Engineer: The target is bacterial ribonuclease HII: MATYEEKARRQGYKLVAGVDEAGRGPLAGPVVAAACILPPRFRVPGVNDSKKLTPQKRAQLFQEITTHPKVIYGVGIVATEIIDTINILQATIQAMLDAVNQLSSQPQALLVDGLQLPHPVIPCQKLIHGDSLSLCIAAASIIAKETRDRLMVELDQQWPAYGFAQHKGYGTQQHLDALREHGPCPIHRKTFEPIKSMFAEALNCSIC

The starting nanobody, numbered sequentially like the target, is: EVQLVESGGGLVQAGGSLRLSCVASGITIGNSFLAWYRQPPGNERDWVATIVGNYALYADSVKGRFTVSRDNAKNTLYLQMNSLEPEDTATYYCWDHNRKIWGQGTLVTVSS

Structure prediction before any mutation:
Amino acid sequence: MATYEEKARRQGYKLVAGVDEAGRGPLAGPVVAAACILPPRFRVPGVNDSKKLTPQKRAQLFQEITTHPKVIYGVGIVATEIIDTINILQATIQAMLDAVNQLSSQPQALLVDGLQLPHPVIPCQKLIHGDSLSLCIAAASIIAKETRDRLMVELDQQWPAYGFAQHKGYGTQQHLDALREHGPCPIHRKTFEPIKSMFAEALNCSIC
Amino acid sequence: EVQLVESGGGLVQAGGSLRLSCVASGITIGNSFLAWYRQPPGNERDWVATIVGNYALYADSVKGRFTVSRDNAKNTLYLQMNSLEPEDTATYYCWDHNRKIWGQGTLVTVSS
Repeated sequence: MATYEEKARRQGYKLVAGVDEAGRGPLAGPVVAAACILPPRFRVPGVNDSKKLTPQKRAQLFQEITTHPKVIYGVGIVATEIIDTINILQATIQAMLDAVNQLSSQPQALLVDGLQLPHPVIPCQKLIHGDSLSLCIAAASIIAKETRDRLMVELDQQWPAYGFAQHKGYGTQQHLDALREHGPCPIHRKTFEPIKSMFAEALNCSIC
Repeated sequence: EVQLVESGGGLVQAGGSLRLSCVASGITIGNSFLAWYRQPPGNERDWVATIVGNYALYADSVKGRFTVSRDNAKNTLYLQMNSLEPEDTATYYCWDHNRKIWGQGTLVTVSS
């Protein structure tokens, strides 16, 4: 998994950051991106299996990665209101750029999961399934996913009727049933289906 | 050795302001996922505010009145509390999500 990082280092890029996001698909909550620079010879068992982690193992790896003295990381978060204003693709790009800007050392190259990131200065390489191919992307994936999941648990306390602590805002049957019963709450993405149609229907029933 | 220590609590009149501090020692809080919680008398801990990176979230009950921030040079998390109400009376705790550690708490009492 470190082959892409090693290739970039051989090309003269000493600091290489992996970038990934979580939360493009959910009906509610923010999109979260992370950027991660790993030290040479970084070895934390299980990071290379990031997409098949149990919640317990992901939480453990999140702690190991983010408290490691030689790991540099940043997090970018874009709220629902902005997602509804600029769309999910642009919000994801914004979150990724914000994550890179939070790094305490500027990387010389970016390895980005599944997306061509238009960084104005730093060269970027898109990697399809990059969290399976690059260790720094896998680490960024863990950071982004765990951060977003914990935010959704906090948001569940404000709107407990929707089940955000369980489904993290994804369109499960539980979530759709709650939407039909209670309507959307402020963190629902009002430009996403089926919420967009539900919101339009509620406005049309104004004489009730 | 690793500790989070809250300070800045006290007795304040309704409508007043307080600034809470949470100083970390034995660690650098940097980009940590940090939060403020509060425990009203006889109740469970309730989430108040979160800061991660440059992003902040607030419980509806405090939104617009409270501001969370951090100063990495001082290794300190802050909670600025304005327009305090009697229902804000609680022990306030800082929480580090990355390390799963709590501070000892600081008591805030808001009188009518």

Analyst: All structures and binding outcomes here are computational predictions, and none has been measured.

Engineer: The first trial is S32Y in the binder's CDR1, where serine only grazes target Y73. What happens?

Analyst: Computed binding holds level, so the parent stays. Tyrosine merely brushes target T66, T67 and Y73, apparently gaining little from its bulk. Binder K100 also comes near the like-charged target R150.

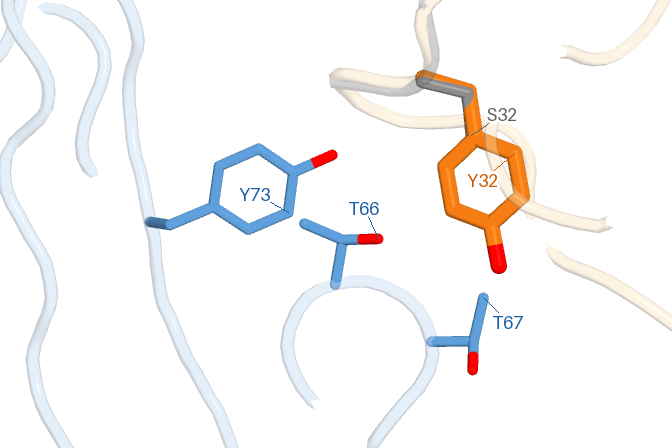
S32Y beside target T66, T67 and Y73, with the old side chain gray, the new one orange and target residues blue. Only one of the repeated predictions is pictured each time, with dashes for its possible hydrogen bonds; some don't hold up in repeat predictions, and the text doesn't count them.

Engineer: What about F33V next door? The phenylalanine rests against target T147, R150 and L151.

Analyst: Computed binding drops sharply, and no reliable bound structure emerges. Valine is probably too short to cover that helical patch.

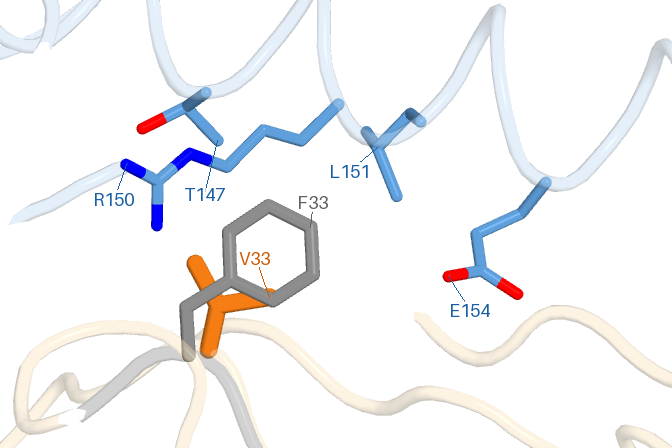
F33V with target T147, R150, L151 and E154.

Engineer: Take L57I in CDR2 with R99K in CDR3. The leucine skims target L151, and the arginine lies against target T67.

Analyst: Computed binding goes down. Isoleucine meets target L155 and lysine keeps T67, but binder W47 loses its packing with target Q158. That loss may matter, though neither mutation can be singled out.

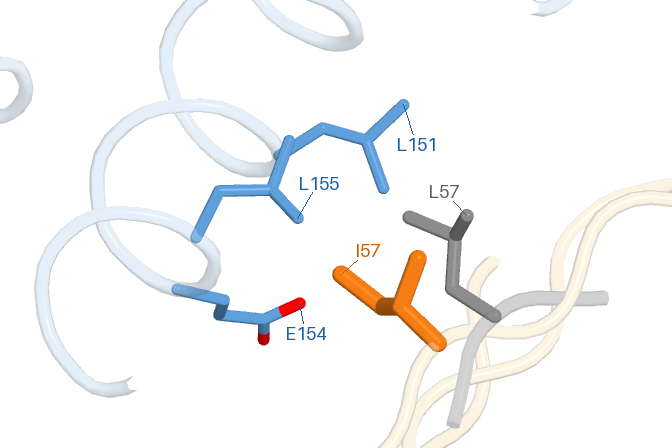
L57I with target L151, E154 and L155.

Engineer: And N98Q in CDR3? The asparagine touches target F62 and hydrogen-bonds to T66 and Y73.

Analyst: There is little change in computed binding, and the parent stands. Glutamine keeps F62 and the Y73 bond, while its T66 bond becomes simple packing, which suggests that bond is dispensable.

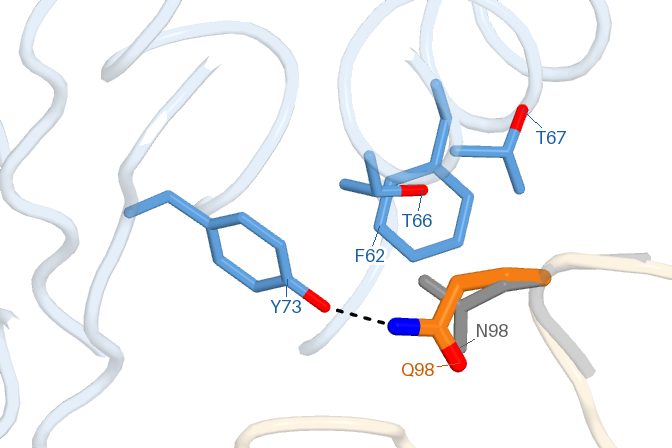
N98Q among target F62, T66, T67 and Y73.

Engineer: How does T50R fare? This CDR2 threonine sits against target E154 and hydrogen-bonds to it.

Analyst: Computed binding falls steeply, with no trustworthy placement of the binder. Arginine could in principle pair with glutamate, but it likely lacks room where the small threonine fits.

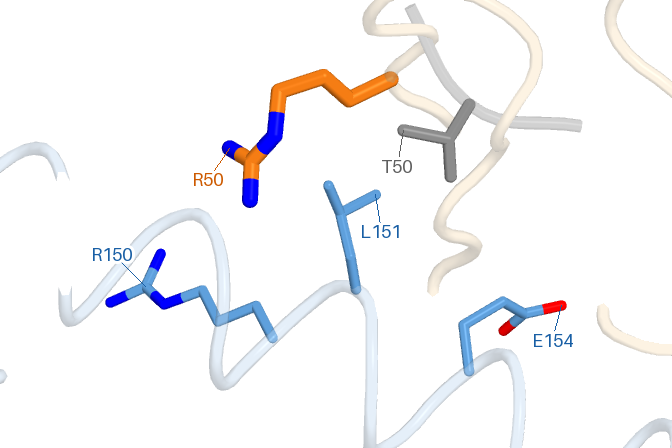
T50R near target R150, L151 and E154.

Engineer: Suppose F33, on target T147, R150 and L151, changes by F33M instead.

Analyst: Computed binding goes up, and this becomes the parent. Methionine keeps R150 and L151, and backbone hydrogen bonds appear from binder S32 to target Y73 and from binder R99 to target Q63. A long, flexible, nonpolar side chain may let the neighboring loops settle closer.

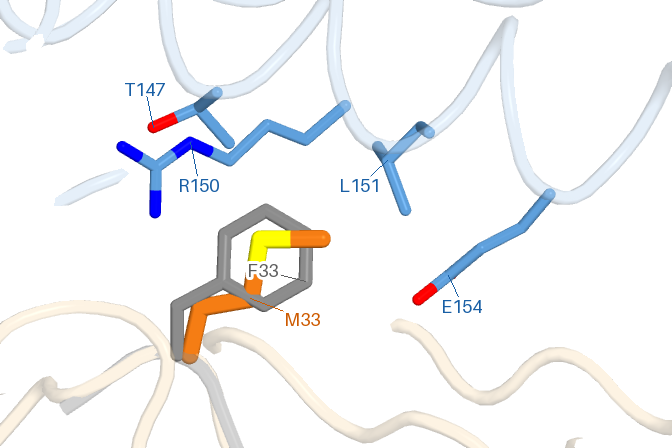
F33M with target T147, R150, L151 and E154.

Engineer: Next come Y55F and N98V together. The CDR2 tyrosine now contacts target I77 and L151, while the asparagine touches F62 and bonds to T66 and Y73.

Analyst: Computed binding rises, so both mutations enter the parent. F55 rests on target I77, and V98 on target F62 and Q63, without the old hydrogen bonds. Binder M33 reaches target T147, and framework Y37 and W47 gain hydrogen bonds to target E154, although backbone bonds from binder S32 and Y58 disappear. Shedding polar groups beside hydrophobic residues may help, but this trial cannot divide the credit.

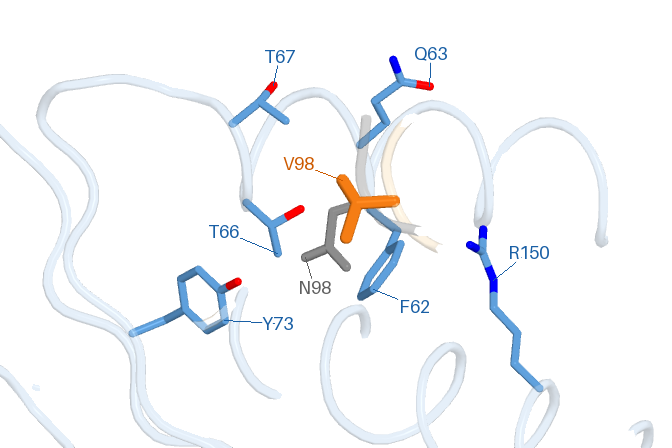
N98V among target F62, Q63, T66, T67, Y73 and R150.

Engineer: What do G53K and N54Y do in CDR2? Both original residues have only glancing contact with target Q102.

Analyst: They lower computed binding. Lysine lies against Q102, while tyrosine finds no lasting partner. Glycine and asparagine both suit tight turns, so the pair may strain the loop.

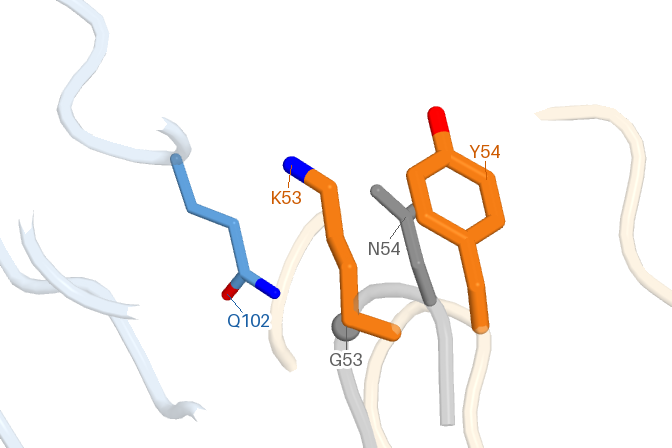
G53K and N54Y near target Q102.

Engineer: How about F55L, replacing the ring that sits on target I77?

Analyst: Computed binding goes down. Leucine still touches I77, and binder H97 adds packing with target E154, so the contacts don't explain the decline. The shorter, branched side chain may fit less snugly.

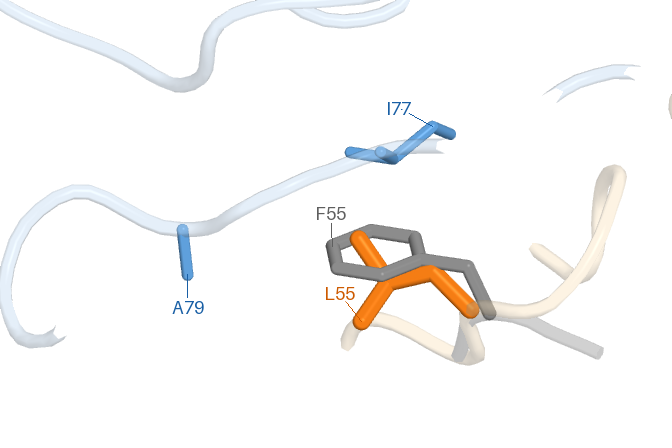
F55L beside target I77 and A79.

Engineer: V98N would restore asparagine where valine touches target F62 and Q63. What follows?

Analyst: Computed binding is about the same, and the parent keeps valine. Asparagine touches F62 and recovers its bonds to target T66 and Y73, with no net benefit. That points to Y55F as the likelier source of the earlier paired gain.

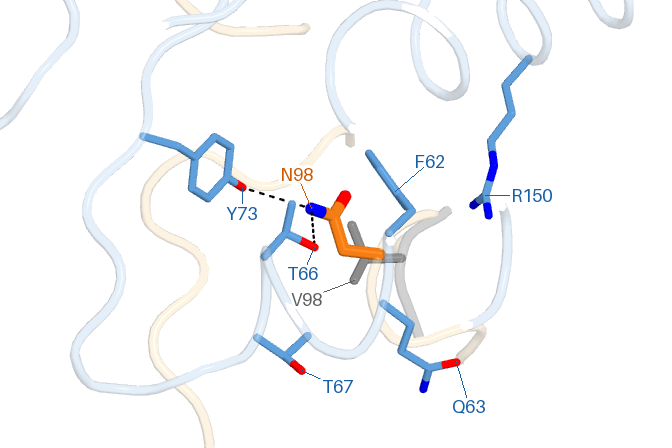
V98N among target F62, Q63, T66, T67, Y73 and R150.

Engineer: Consider M33W. The methionine covers target T147, R150 and L151.

Analyst: The result is a large fall in computed binding, and the complex can't be modelled convincingly. With valine also disfavored, the site seems to have a size window that admits phenylalanine and methionine but excludes tryptophan's double ring.

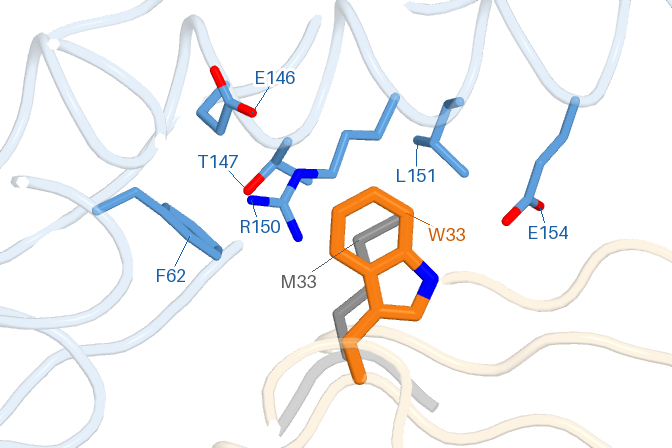
M33W with target F62, E146, T147, R150, L151 and E154.

Engineer: Now T50V with A59S, both in CDR2. The threonine contacts target L151 and bonds to E154, and the alanine hardly reaches target Q158.

Analyst: Computed binding goes far down. Valine keeps L151 but has no hydroxyl for E154, and serine remains marginal at Q158. Binder W47 also loses its bonds to target E154 and Q157. The missing hydroxyl is the natural suspect, though A59S isn't ruled out.

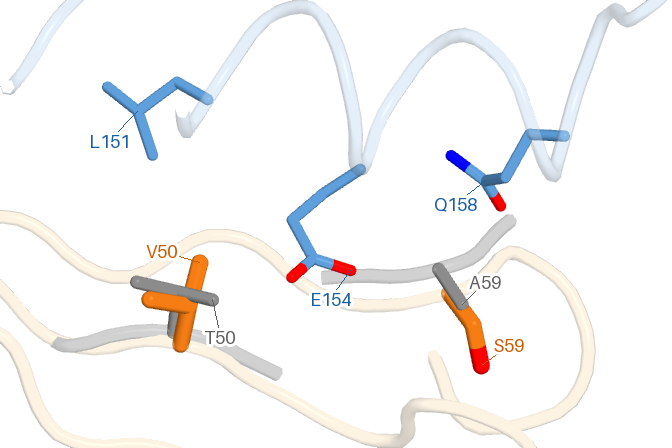
T50V and A59S with target L151, E154 and Q158.

Engineer: What of L57D with V98L? The leucine now lies against target L155, and the valine against F62 and Q63.

Analyst: Computed binding plunges, and no dependable bound arrangement appears. Aspartate would put a charge against hydrophobic L155, close to acidic E154, and leucine might crowd its own site. Either could be responsible.

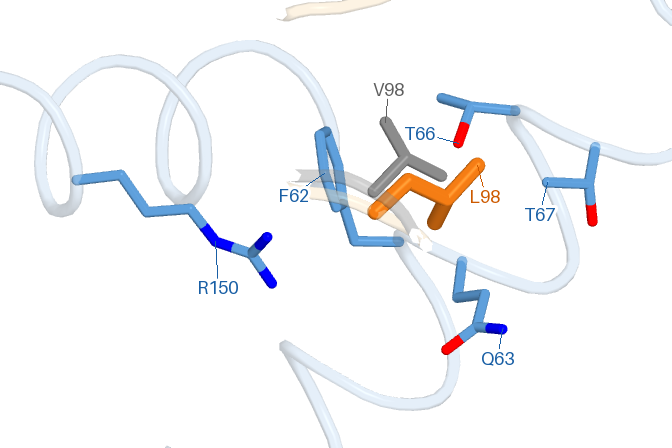
V98L laid onto the parent's pose, with target F62, Q63, T66, T67 and R150.

Engineer: And V98F alone, at that same contact with target F62 and Q63?

Analyst: Computed binding decreases greatly. The ring reaches target F62, Y73 and T147, but binder M33 loses T147, and binder W47 loses its bonds to target E154 and Q157. The bulk seems to shift the binder, trading away more useful contacts.

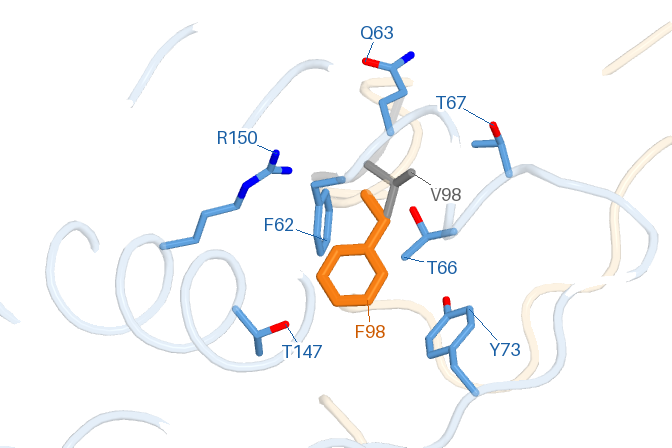
V98F among target F62, Q63, T66, T67, Y73, T147 and R150.

Engineer: What if F55, on target I77, changes by F55M?

Analyst: Computed binding barely moves, so phenylalanine stays. Methionine also rests on I77. A ring therefore seems optional, and methionine's reach and flexibility may supply what leucine lacks.

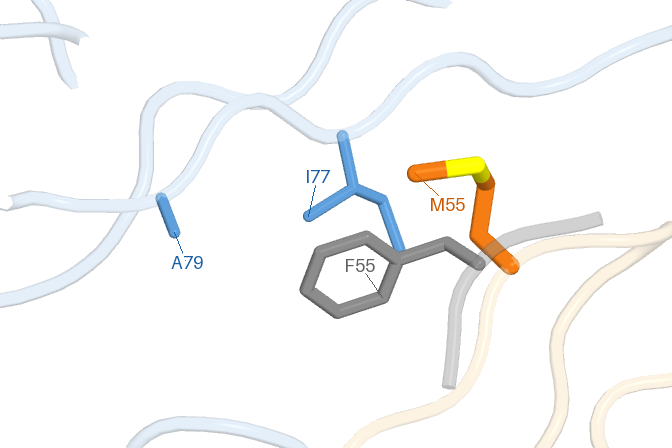
F55M beside target I77 and A79.

Engineer: Take A35K in CDR1 with T50F. The alanine just grazes target E154, while the threonine bonds to it and touches L151.

Analyst: Computed binding goes down heavily. Lysine forms a salt bridge with E154, and phenylalanine presses on L151 and E154. However, the hydrogen bonds to E154 from binder positions 37, 47 and 50 vanish, and binder M33 loses L151. The larger side chains probably disrupt more than the salt bridge repays.

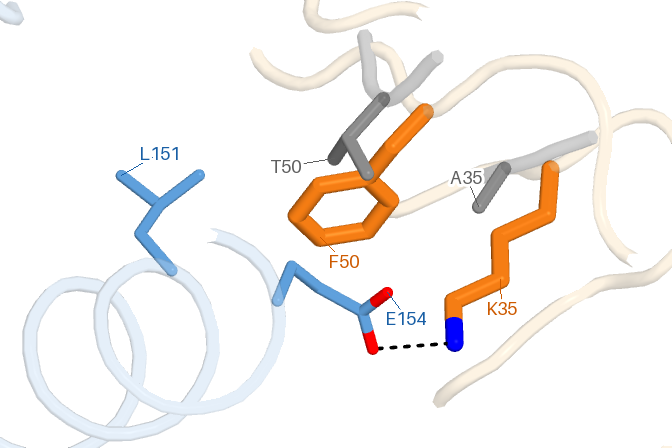
T50F and A35K with target L151 and E154.

Engineer: How do V98T and R99Y do together? The valine touches target F62 and Q63, and the arginine touches T67.

Analyst: Computed binding declines. Threonine contacts target T66 instead of F62 and Q63, while tyrosine keeps T67. Losing F62, which every tolerated residue at position 98 touches, may be the cost, but the arginine's removal could also contribute.

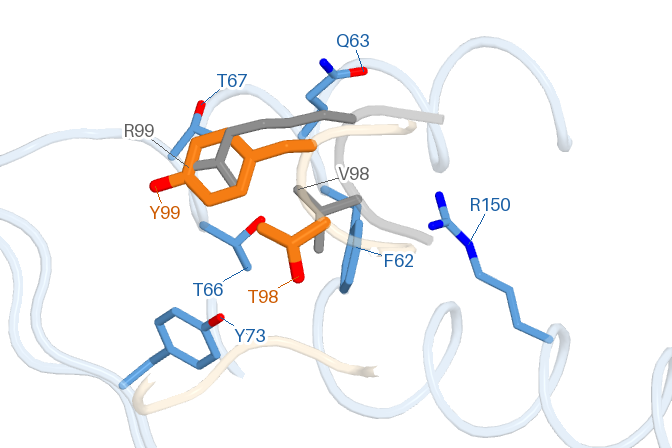
V98T and R99Y with target F62, Q63, T66, T67, Y73 and R150.

Engineer: Which design comes out best overall?

Analyst: The one carrying F33M, Y55F and N98V. Its computed binding is far above the start's, and its interface is predicted with confidence. Its sequence is: EVQLVESGGGLVQAGGSLRLSCVASGITIGNSMLAWYRQPPGNERDWVATIVGNFALYADSVKGRFTVSRDNAKNTLYLQMNSLEPEDTATYYCWDHVRKIWGQGTLVTVSS

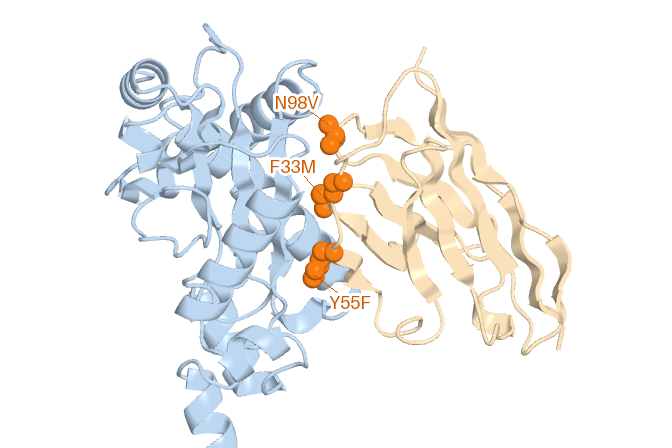
The final complex, with the target pale blue, the binder pale orange and side chains that differ from the start as orange spheres.

Engineer: So what does this target want from a binder?

Analyst: The predictions favor a close fit along the target helix bearing T147, R150, L151 and E154. Binder position 33 does best with methionine, accepts phenylalanine, and fares badly with valine or tryptophan. Target E154 takes hydrogen bonds from binder Y37, W47, T50 and H97. Small, hydroxyl-bearing T50 looks worth keeping, since every design replacing it does far worse, although only arginine is tried alone.

Nearby, the predictions favor nonpolar cover: phenylalanine or methionine at binder position 55, rather than leucine, on target I77, with binder V52 on V75, I77 and T147, and binder L57 on L155. Binder N31 bonds to target Y73, and binder R99 rests on T67, though neither is varied alone. Position 98 accepts valine, asparagine or glutamine against target F62, but not bulky phenylalanine.

The main things to avoid are oversized side chains at binder positions 33, 50 and 98, and new contacts, even a salt bridge, that come at the expense of the modelled hydrogen bonds around target E154.